# Mutating a minibinder against a bacterial anti-sigma factor antagonist

Target, a bacterial anti-sigma factor antagonist: MIRIEHRTLGDVHILDIEGRITIGEGTLHFREAVHRVIQQGGRNVLLNLAGVTHMDSSGIGELVSAYTAVGNRGGRLKLLHVPPRVREVLTITKLATVFEAFDDEAAAVESFR

Starting binder: QLFDFALNRAFDPEGLERFLSARSRALDEAERNGGPVPPEIQRQYESFLRAIDRAFAEAERRQ

Structure prediction before any mutation:
């Protein structure tokens, strides 16, 4: 099960994600939430992953797809509180060079300026 | 000249971005026309996911 809450701080759109970003319902709801931000004209997207309990390869694929979807519209997507196992997978695949990741929300929000 | 991600763990960031952008455009086009995603694009995405599966397996072994 996945739960996503959308909030804004200034012009930064924050998605607070809890639960599983896994093939099926998890990746579908995640993709829909990101697309909703894009449809609202959001260009600064911060994914708060603190509540993410599990992610599979489809979840990683959707994360990268969200990055490119936002980028294709002139925006930027950044990560907050990446779980240790997810960070390790991103490092092994060298996807860590793609994402800017933070462990402090205020610092992450400030980075969009 | 698409690239088989299943055989290469060291991915070129520019190549990845080009592929994912092309895939994003192909998905938009397929949705508009009601057709399938081009098979080559789908195959390469599946290969990319398999490379990530191997990374998950490697991460597990490090525990």
């Amino acid at each position: 099960m996945i739960r996503i809450e959308h909030r804004t701080l200034g012009d930064v759109h924050i998605l607070d994600i809890e639960g599983r970003i896994t093939i099926g319902e998890g990746t579908l709801h995640f993709r829909e939430a990101v697309h909703r931000v894009i449809q609202q004209g959001g260009r600064n997207v911060l994914l708060n992953l603190a509540g993410v309990t599990h992610m599979d390869s489809s979840g990683i694929g959707e994360l990268v797809s969200a990055y490119t979807a936002v980028g294709n519209r002139g925006g930027r997507l950044k990560l907050l509180h990446v779980p240790p196992r997810v960070r390790e997978v991103l490092t092994i695949t060298k996807l860590a060079t793609v994402f800017e990741a933070f462990d402090d929300e205020a610092a992450a929000v400030e980075s969009f300026r | 000249q698409l690239f088989d991600f299943a055989l290469n763990r060291a991915f070129d960031p520019e190549g990845l971005e080009r592929f994912l952008s092309a895939r994003s455009r192909a998905l938009d086009e397929a949705e508009r026309n009601g057709g399938p995603v081009p098979p080559e694009i789908q195959r390469q995405y599946e290969s990319f996911l398999r490379a990530i599966d191997r990374a998950f397996a490697e991460a597990e072994r490090r525990q």

All structures were computed, and each effect was inferred by comparing predicted interfaces rather than measured.

## 1. D53K

With D53K, the binder was predicted to hold the target less avidly than the starting design did. Asp53, in the binder's second helix, had formed a hydrogen bond with target Ser57, whereas the lysine mutant gave no reliable model of the complex. Ser57 begins a target helix, a setting that generally favors negative charge, so a long, positive side chain may have been a poor fit. The starting design remained the running best.

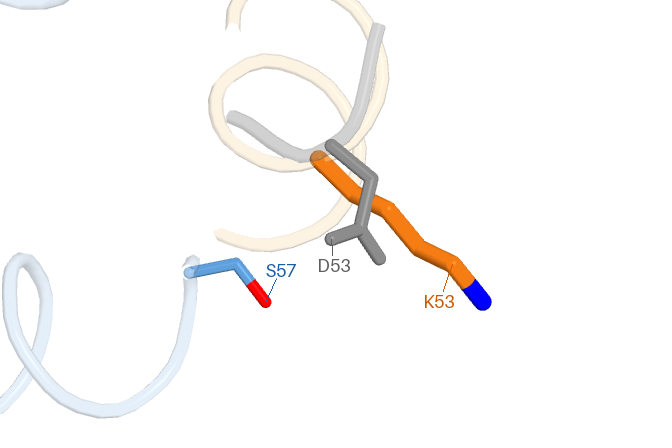
D53K is shown beside target Ser57, with the old side chain in gray, the new one in orange and target residues in blue. These views use one predicted model apiece and draw its polar contacts as dashes; some don't hold up in repeat predictions, and the text doesn't count them.

## 2. A55L and A59K

Together, A55L and A59K made predicted binding weaker. Both sites lay in the binder's second helix. Leu55 kept the alanine's contact with target Ile92, while Lys59 added a salt bridge to an existing contact with target Glu88 and also reached Ile92. Further contacts appeared with target Thr93, Asn72 and Arg73. These gains did not explain the decline, although two larger side chains beside Ile92 may have crowded it. Neither mutation was kept.

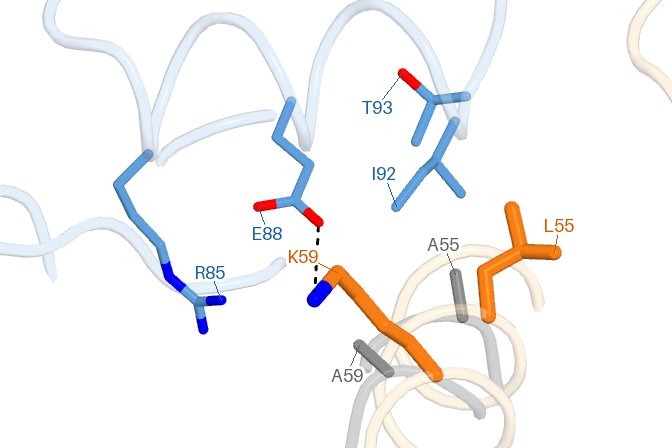
A55L and A59K are shown with target Arg85, Glu88, Ile92 and Thr93, the old binder superimposed on the new pose.

## 3. L16V

Versus the running best, the L16V mutant was predicted to be the stronger binder. Leu16, in the binder's first helix, had only grazed target Leu95, but the shorter valine nestled against it. Binder Phe11 also gained contact with target Thr93. The compact, branched side chain probably let this end of the binder settle closer to the nonpolar surface. This mutant became the running best.

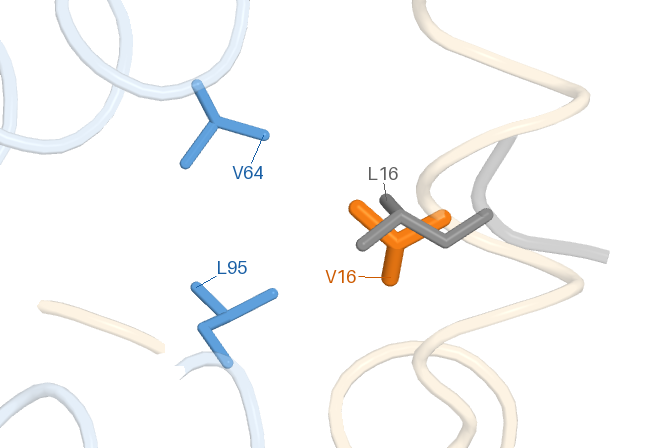
L16V is shown with target Val64 and Leu95.

## 4. L49Y and D53H

For the mutant carrying L49Y and D53H, predicted binding deteriorated sharply. Binder Leu49 had rested against target Ser58, and Asp53, one helical turn away, had bonded to target Ser57. With rings at both positions, no dependable binding arrangement emerged. The surface around these small serines may have lacked room for them, and position 53 had again lost its acid. The two effects could not be separated, and both mutations were discarded.

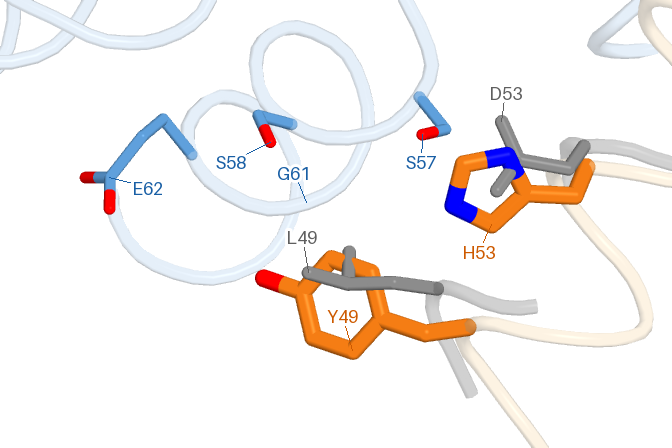
L49Y and D53H are shown with target Ser57, Ser58, Gly61 and Glu62.

## 5. R25S and E58Y

When R25S and E58Y were compared with the running best, the computed outcome was essentially flat. In the binder's first helix, Ser25 merely brushed target Asn72, with which the arginine had formed a hydrogen bond. In the second, Tyr58 lay against target Ile92 as the glutamate had, while binder Arg62 lost its contact there. Neither lost interaction seemed essential, though opposing effects could have canceled. The running best was unchanged.

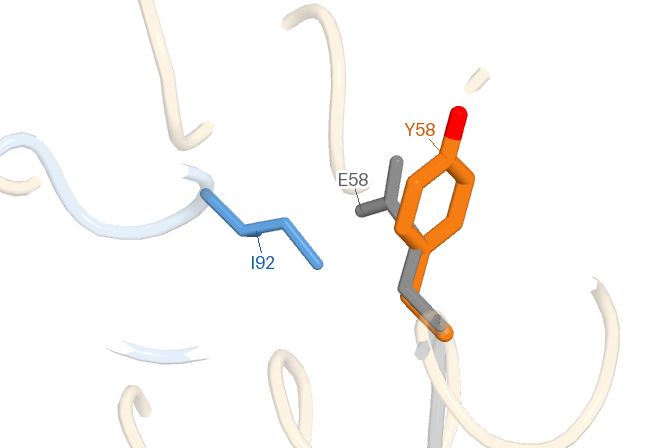
E58Y is shown beside target Ile92.

## 6. F56L and A59V

The predicted consequence of F56L and A59V for complex formation was a gain. Binder Leu56 gave up the phenylalanine's contact with target Met55 but kept those with Asp56, Ser57, Ile60 and Val89. Binder Val59 extended the alanine's reach from target Glu88 to Arg85 and Val89. Binder Arg62 traded contact with target Ile92 for a salt bridge to Glu88, and the hydrogen bond from binder Asp53 to target Ser57 disappeared.

Shrinking one side chain while enlarging its neighbor may have fitted the second helix more evenly around target Val89, although neither mutation could be credited alone. Both joined L16V in the running best.

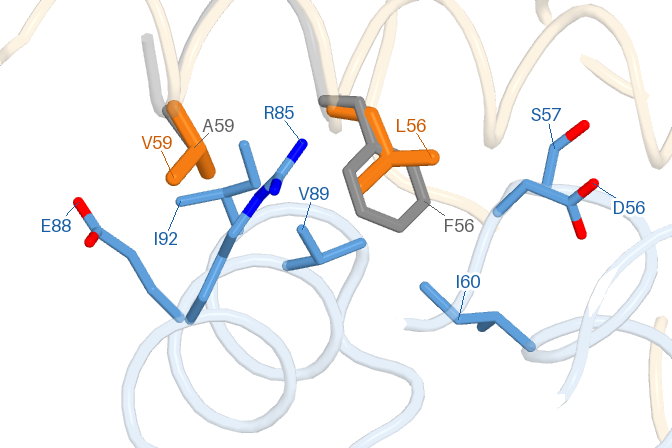
F56L and A59V are shown with target Asp56, Ser57, Ile60, Arg85, Glu88, Val89 and Ile92.

## 7. R23E and E60I

With R23E and E60I, the binder was expected to engage the target far less avidly. Binder Arg23 had made only glancing contact with target Ser65, whereas binder Glu60 had lain along target Arg85 and formed a salt bridge with it. The mutant yielded no trustworthy model of the complex. Isoleucine could not pair with the arginine's charge, which was a plausible cause, but the charge reversal at position 23 may also have mattered. Neither mutation was retained.

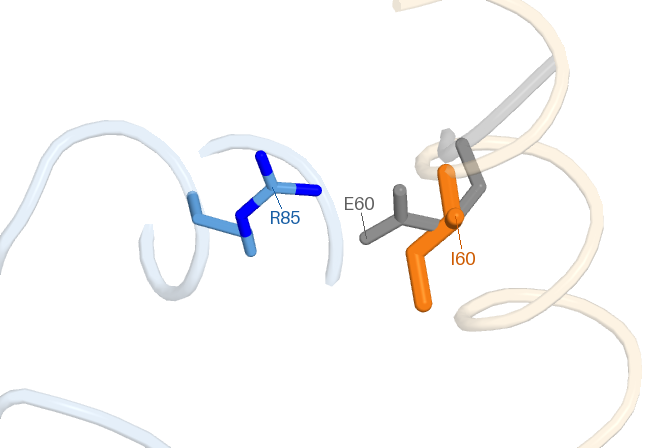
E60I is shown beside target Arg85.

## 8. L20I

L20I made computed binding weaker. Binder Leu20 had sat against target Val64 and Thr68, with a backbone hydrogen bond to the latter. Isoleucine kept both neighbors and added Ser65, but lost that bond. The first helix also lost the backbone bond from Ser21 to target Asn72 and the salt bridge from Asp28 to target Arg73, despite new contacts between the second helix and target Ser57. Branching close to the backbone may have nudged the first helix out of position. Leu20 was kept.

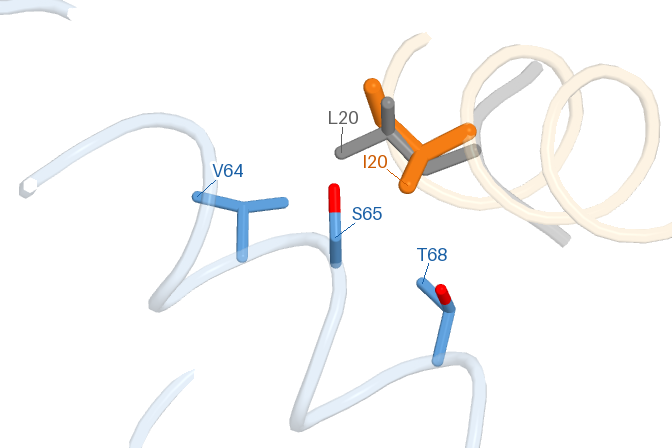
L20I is shown with target Val64, Ser65 and Thr68.

## 9. Y45F and E60L

Against the running best, the mutant with Y45F and E60L was predicted to be the weaker binder. Binder Tyr45 had skimmed target Ser58, Gly61, Glu62 and Ser65, and phenylalanine skimmed only the last two. Binder Leu60 still touched target Arg85 but could form no salt bridge. Binder Phe48 gained contact with target Gly61, while Leu56 left target Ser57 and Ile60 for Arg85. The result again suggested a need for an acid at position 60, though the missing tyrosine hydroxyl could have contributed. Both mutations were dropped.

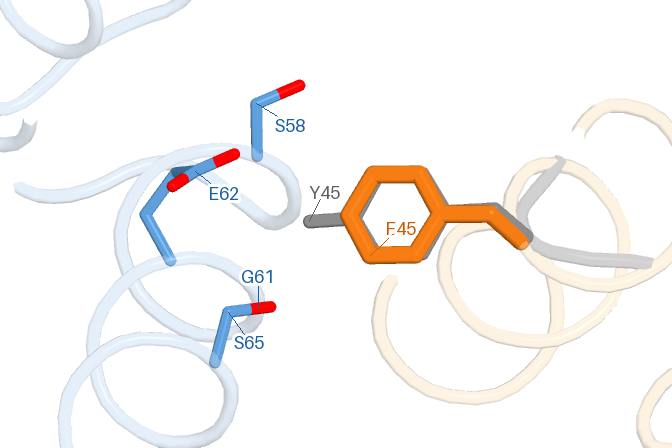
Y45F is shown with target Ser58, Gly61, Glu62 and Ser65.

## 10. A55Y

For the A55Y mutant, modelled binding deteriorated greatly. Binder Ala55 had abutted target Ile92, and tyrosine reached both Ile92 and Thr93. The bond from binder Asp53 to target Ser57 returned, but binder Leu56 lost contact with target Ile60. The large ring probably propped the second helix away from that nonpolar surface, in keeping with the earlier decline when Leu55 was present. Alanine was retained.

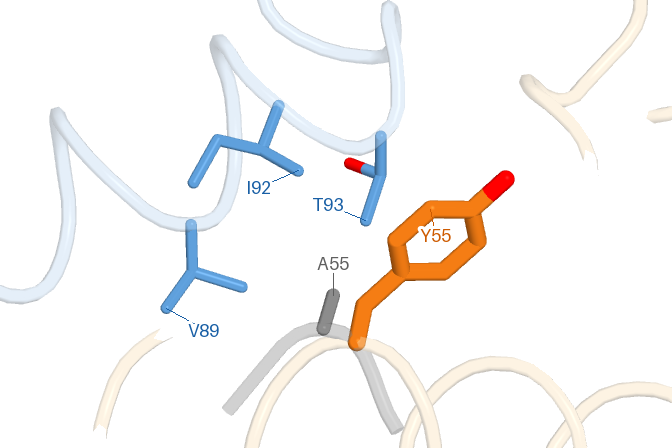
A55Y is shown with target Val89, Ile92 and Thr93.

## 11. L49F and L56F

Set against the running best, L49F and L56F gave a computed outcome that was strongly negative for binding. Binder Leu49 had contacted target Ser58, and Leu56 had contacted target Asp56, Ser57, Ile60 and Val89. The double mutant could not be placed on the target with confidence. Because earlier designs had accommodated Phe56, suspicion fell on a ring at position 49, a feature shared with the L49Y mutant. However, Phe56 might also have fitted poorly beside the newer Val59. Both leucines stayed.

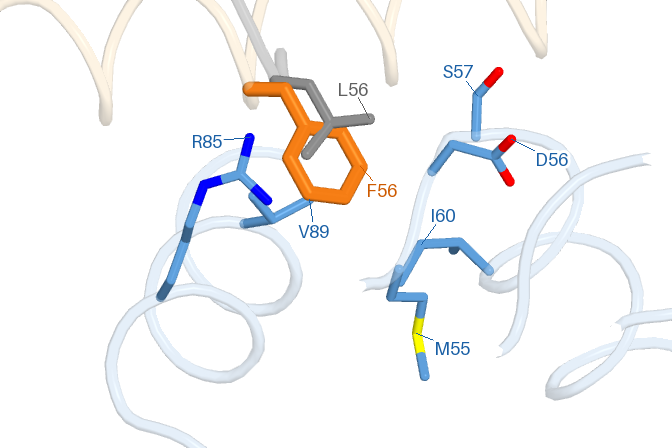
L56F is shown with target Met55, Asp56, Ser57, Ile60, Arg85 and Val89.

## 12. R25V

R25V had no appreciable predicted consequence for complex formation. In the running best, binder Arg25 only grazed target Asn72, and valine did the same. Since a long, charged side chain could give way to a short, nonpolar one, this position probably lay at the rim of the interface. The mutation was not carried forward.

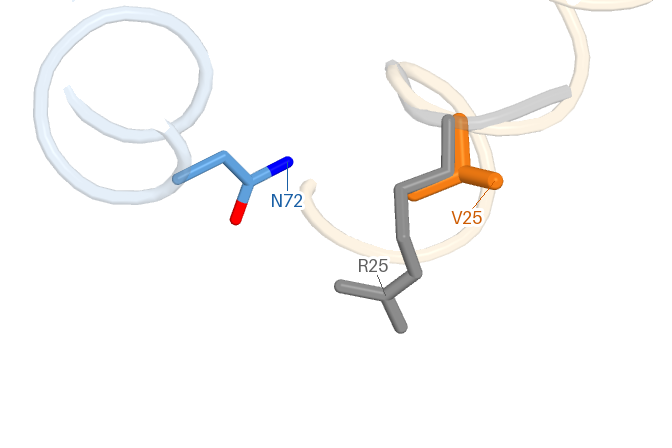
R25V is shown beside target Asn72.

## 13. S24R

With S24R, the binder was predicted to bind much less avidly. Binder Ser24 had lightly touched target Ala69 and Asn72, but arginine found no stable partner. Binder Ser21 lost its backbone bond to target Asn72, Asp28 its salt bridge to target Arg73, and Leu49 its contact with target Ser58, although Asp53 regained target Ser57. Arginine was probably too large for the space, and target Arg73 may have repelled it. Serine was kept.

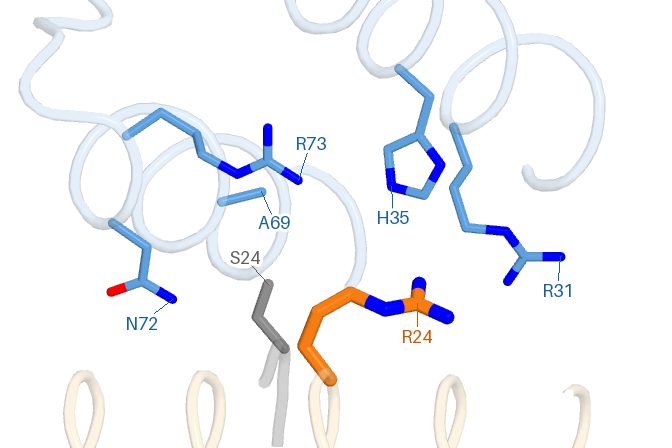
S24R is shown with target Arg31, His35, Ala69, Asn72 and Arg73.

## 14. R25N

R25N made predicted binding essentially no different. Binder Asn25 turned the arginine's faint contact with target Asn72 into a hydrogen bond, and binder Glu17 gained contact with target Val98. A hydrogen bond at the rim may have done little more than replace one to water, consistent with the position's tolerance of serine and valine. Arg25 remained in the running best.

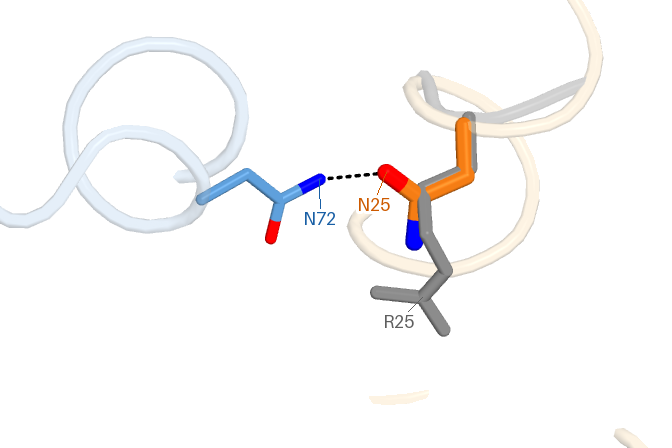
R25N is shown beside target Asn72.

## 15. G15E and E60D

Compared with the running best, the mutant with G15E and E60D was predicted to be the stronger binder. Binder Asp60 preserved the salt bridge to target Arg85 without lying along the arginine as glutamate had. Neither glycine nor glutamate at binder position 15 made lasting contact with the target. The shorter acid may have formed its bridge with less loss of flexibility, or replacing glycine may have steadied the first helix, but the contacts did not settle the question. Both mutations were carried forward.

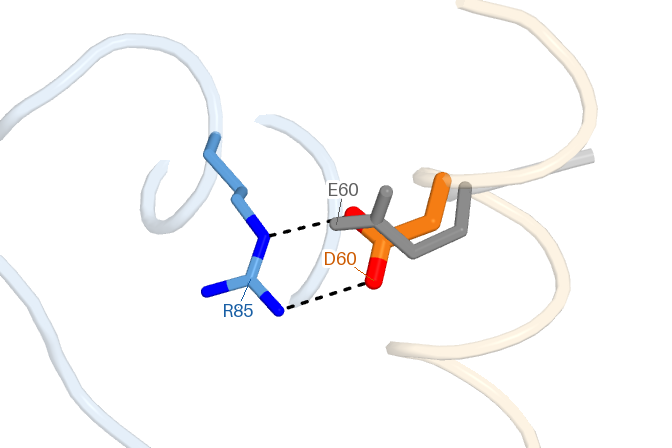
E60D is shown beside target Arg85.

## 16. R23W and S24G

For the mutant combining R23W and S24G, predicted binding persisted about unchanged. Binder Trp23 formed a hydrogen bond with target Ser65, and Gly24 made a backbone bond to target Asn72, each replacing a marginal contact. Binder Phe11, Leu20 and Leu27 gained contacts with target Lys94, Val98 and Ser65, respectively. However, the loop before the first helix lost other interactions: Ala10 left target Lys94, and Phe11 lost both target Leu95 and its backbone bond to Thr93. Gains and losses apparently balanced, and neither mutation was adopted.

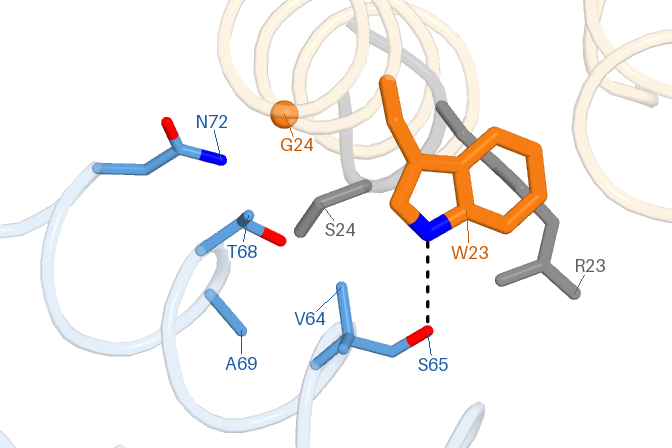
R23W and S24G are shown with target Val64, Ser65, Thr68, Ala69 and Asn72.

## The final design

The best design overall came from mutant 15 and carried G15E, L16V, F56L, A59V and E60D. It was predicted to bind far better than the starting design, through a confidently modelled interface.

Final binder: QLFDFALNRAFDPEEVERFLSARSRALDEAERNGGPVPPEIQRQYESFLRAIDRALAEVDRRQ

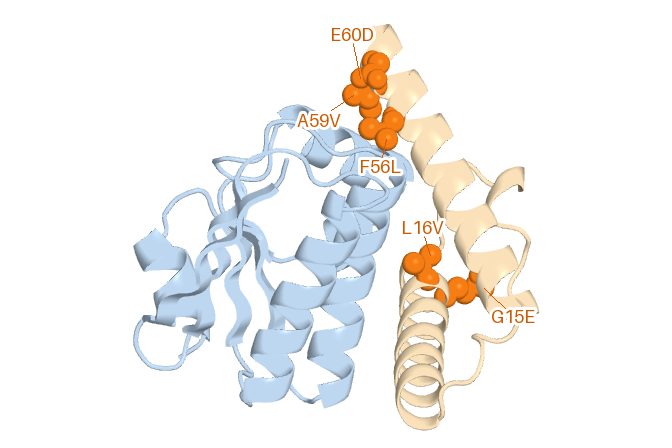
The whole final complex is shown with the target in pale blue, the binder in pale orange and the side chains that differ from the start as orange spheres.

## What the target favored

The predictions favored closely fitting nonpolar side chains at the center of the interface. In the binder's first helix, these were Val16 against target Leu95 and Leu20 against Val64 and Thr68. In the second, Leu56 and Val59, introduced as a pair, met target Val89, while small Ala55 faced Ile92. Binder Phe11, Phe48 and Ile52 completed this surface but were never varied.

Around the center, the models favored an acid at binder position 60 opposite target Arg85, and aspartate over lysine at position 53. Binder Asp28 and Arg62 supplied further salt bridges to target Arg73 and Glu88. Position 25 tolerated every replacement tried.

The predictions argued against bulk at binder positions 24 and 55 and against isoleucine at 20. Less certainly, because those mutations came in pairs, they also disfavored rings at 49 and nonpolar residues at 60. Extra contacts alone did not ensure better predicted binding, and the fit of both helices appeared to matter more.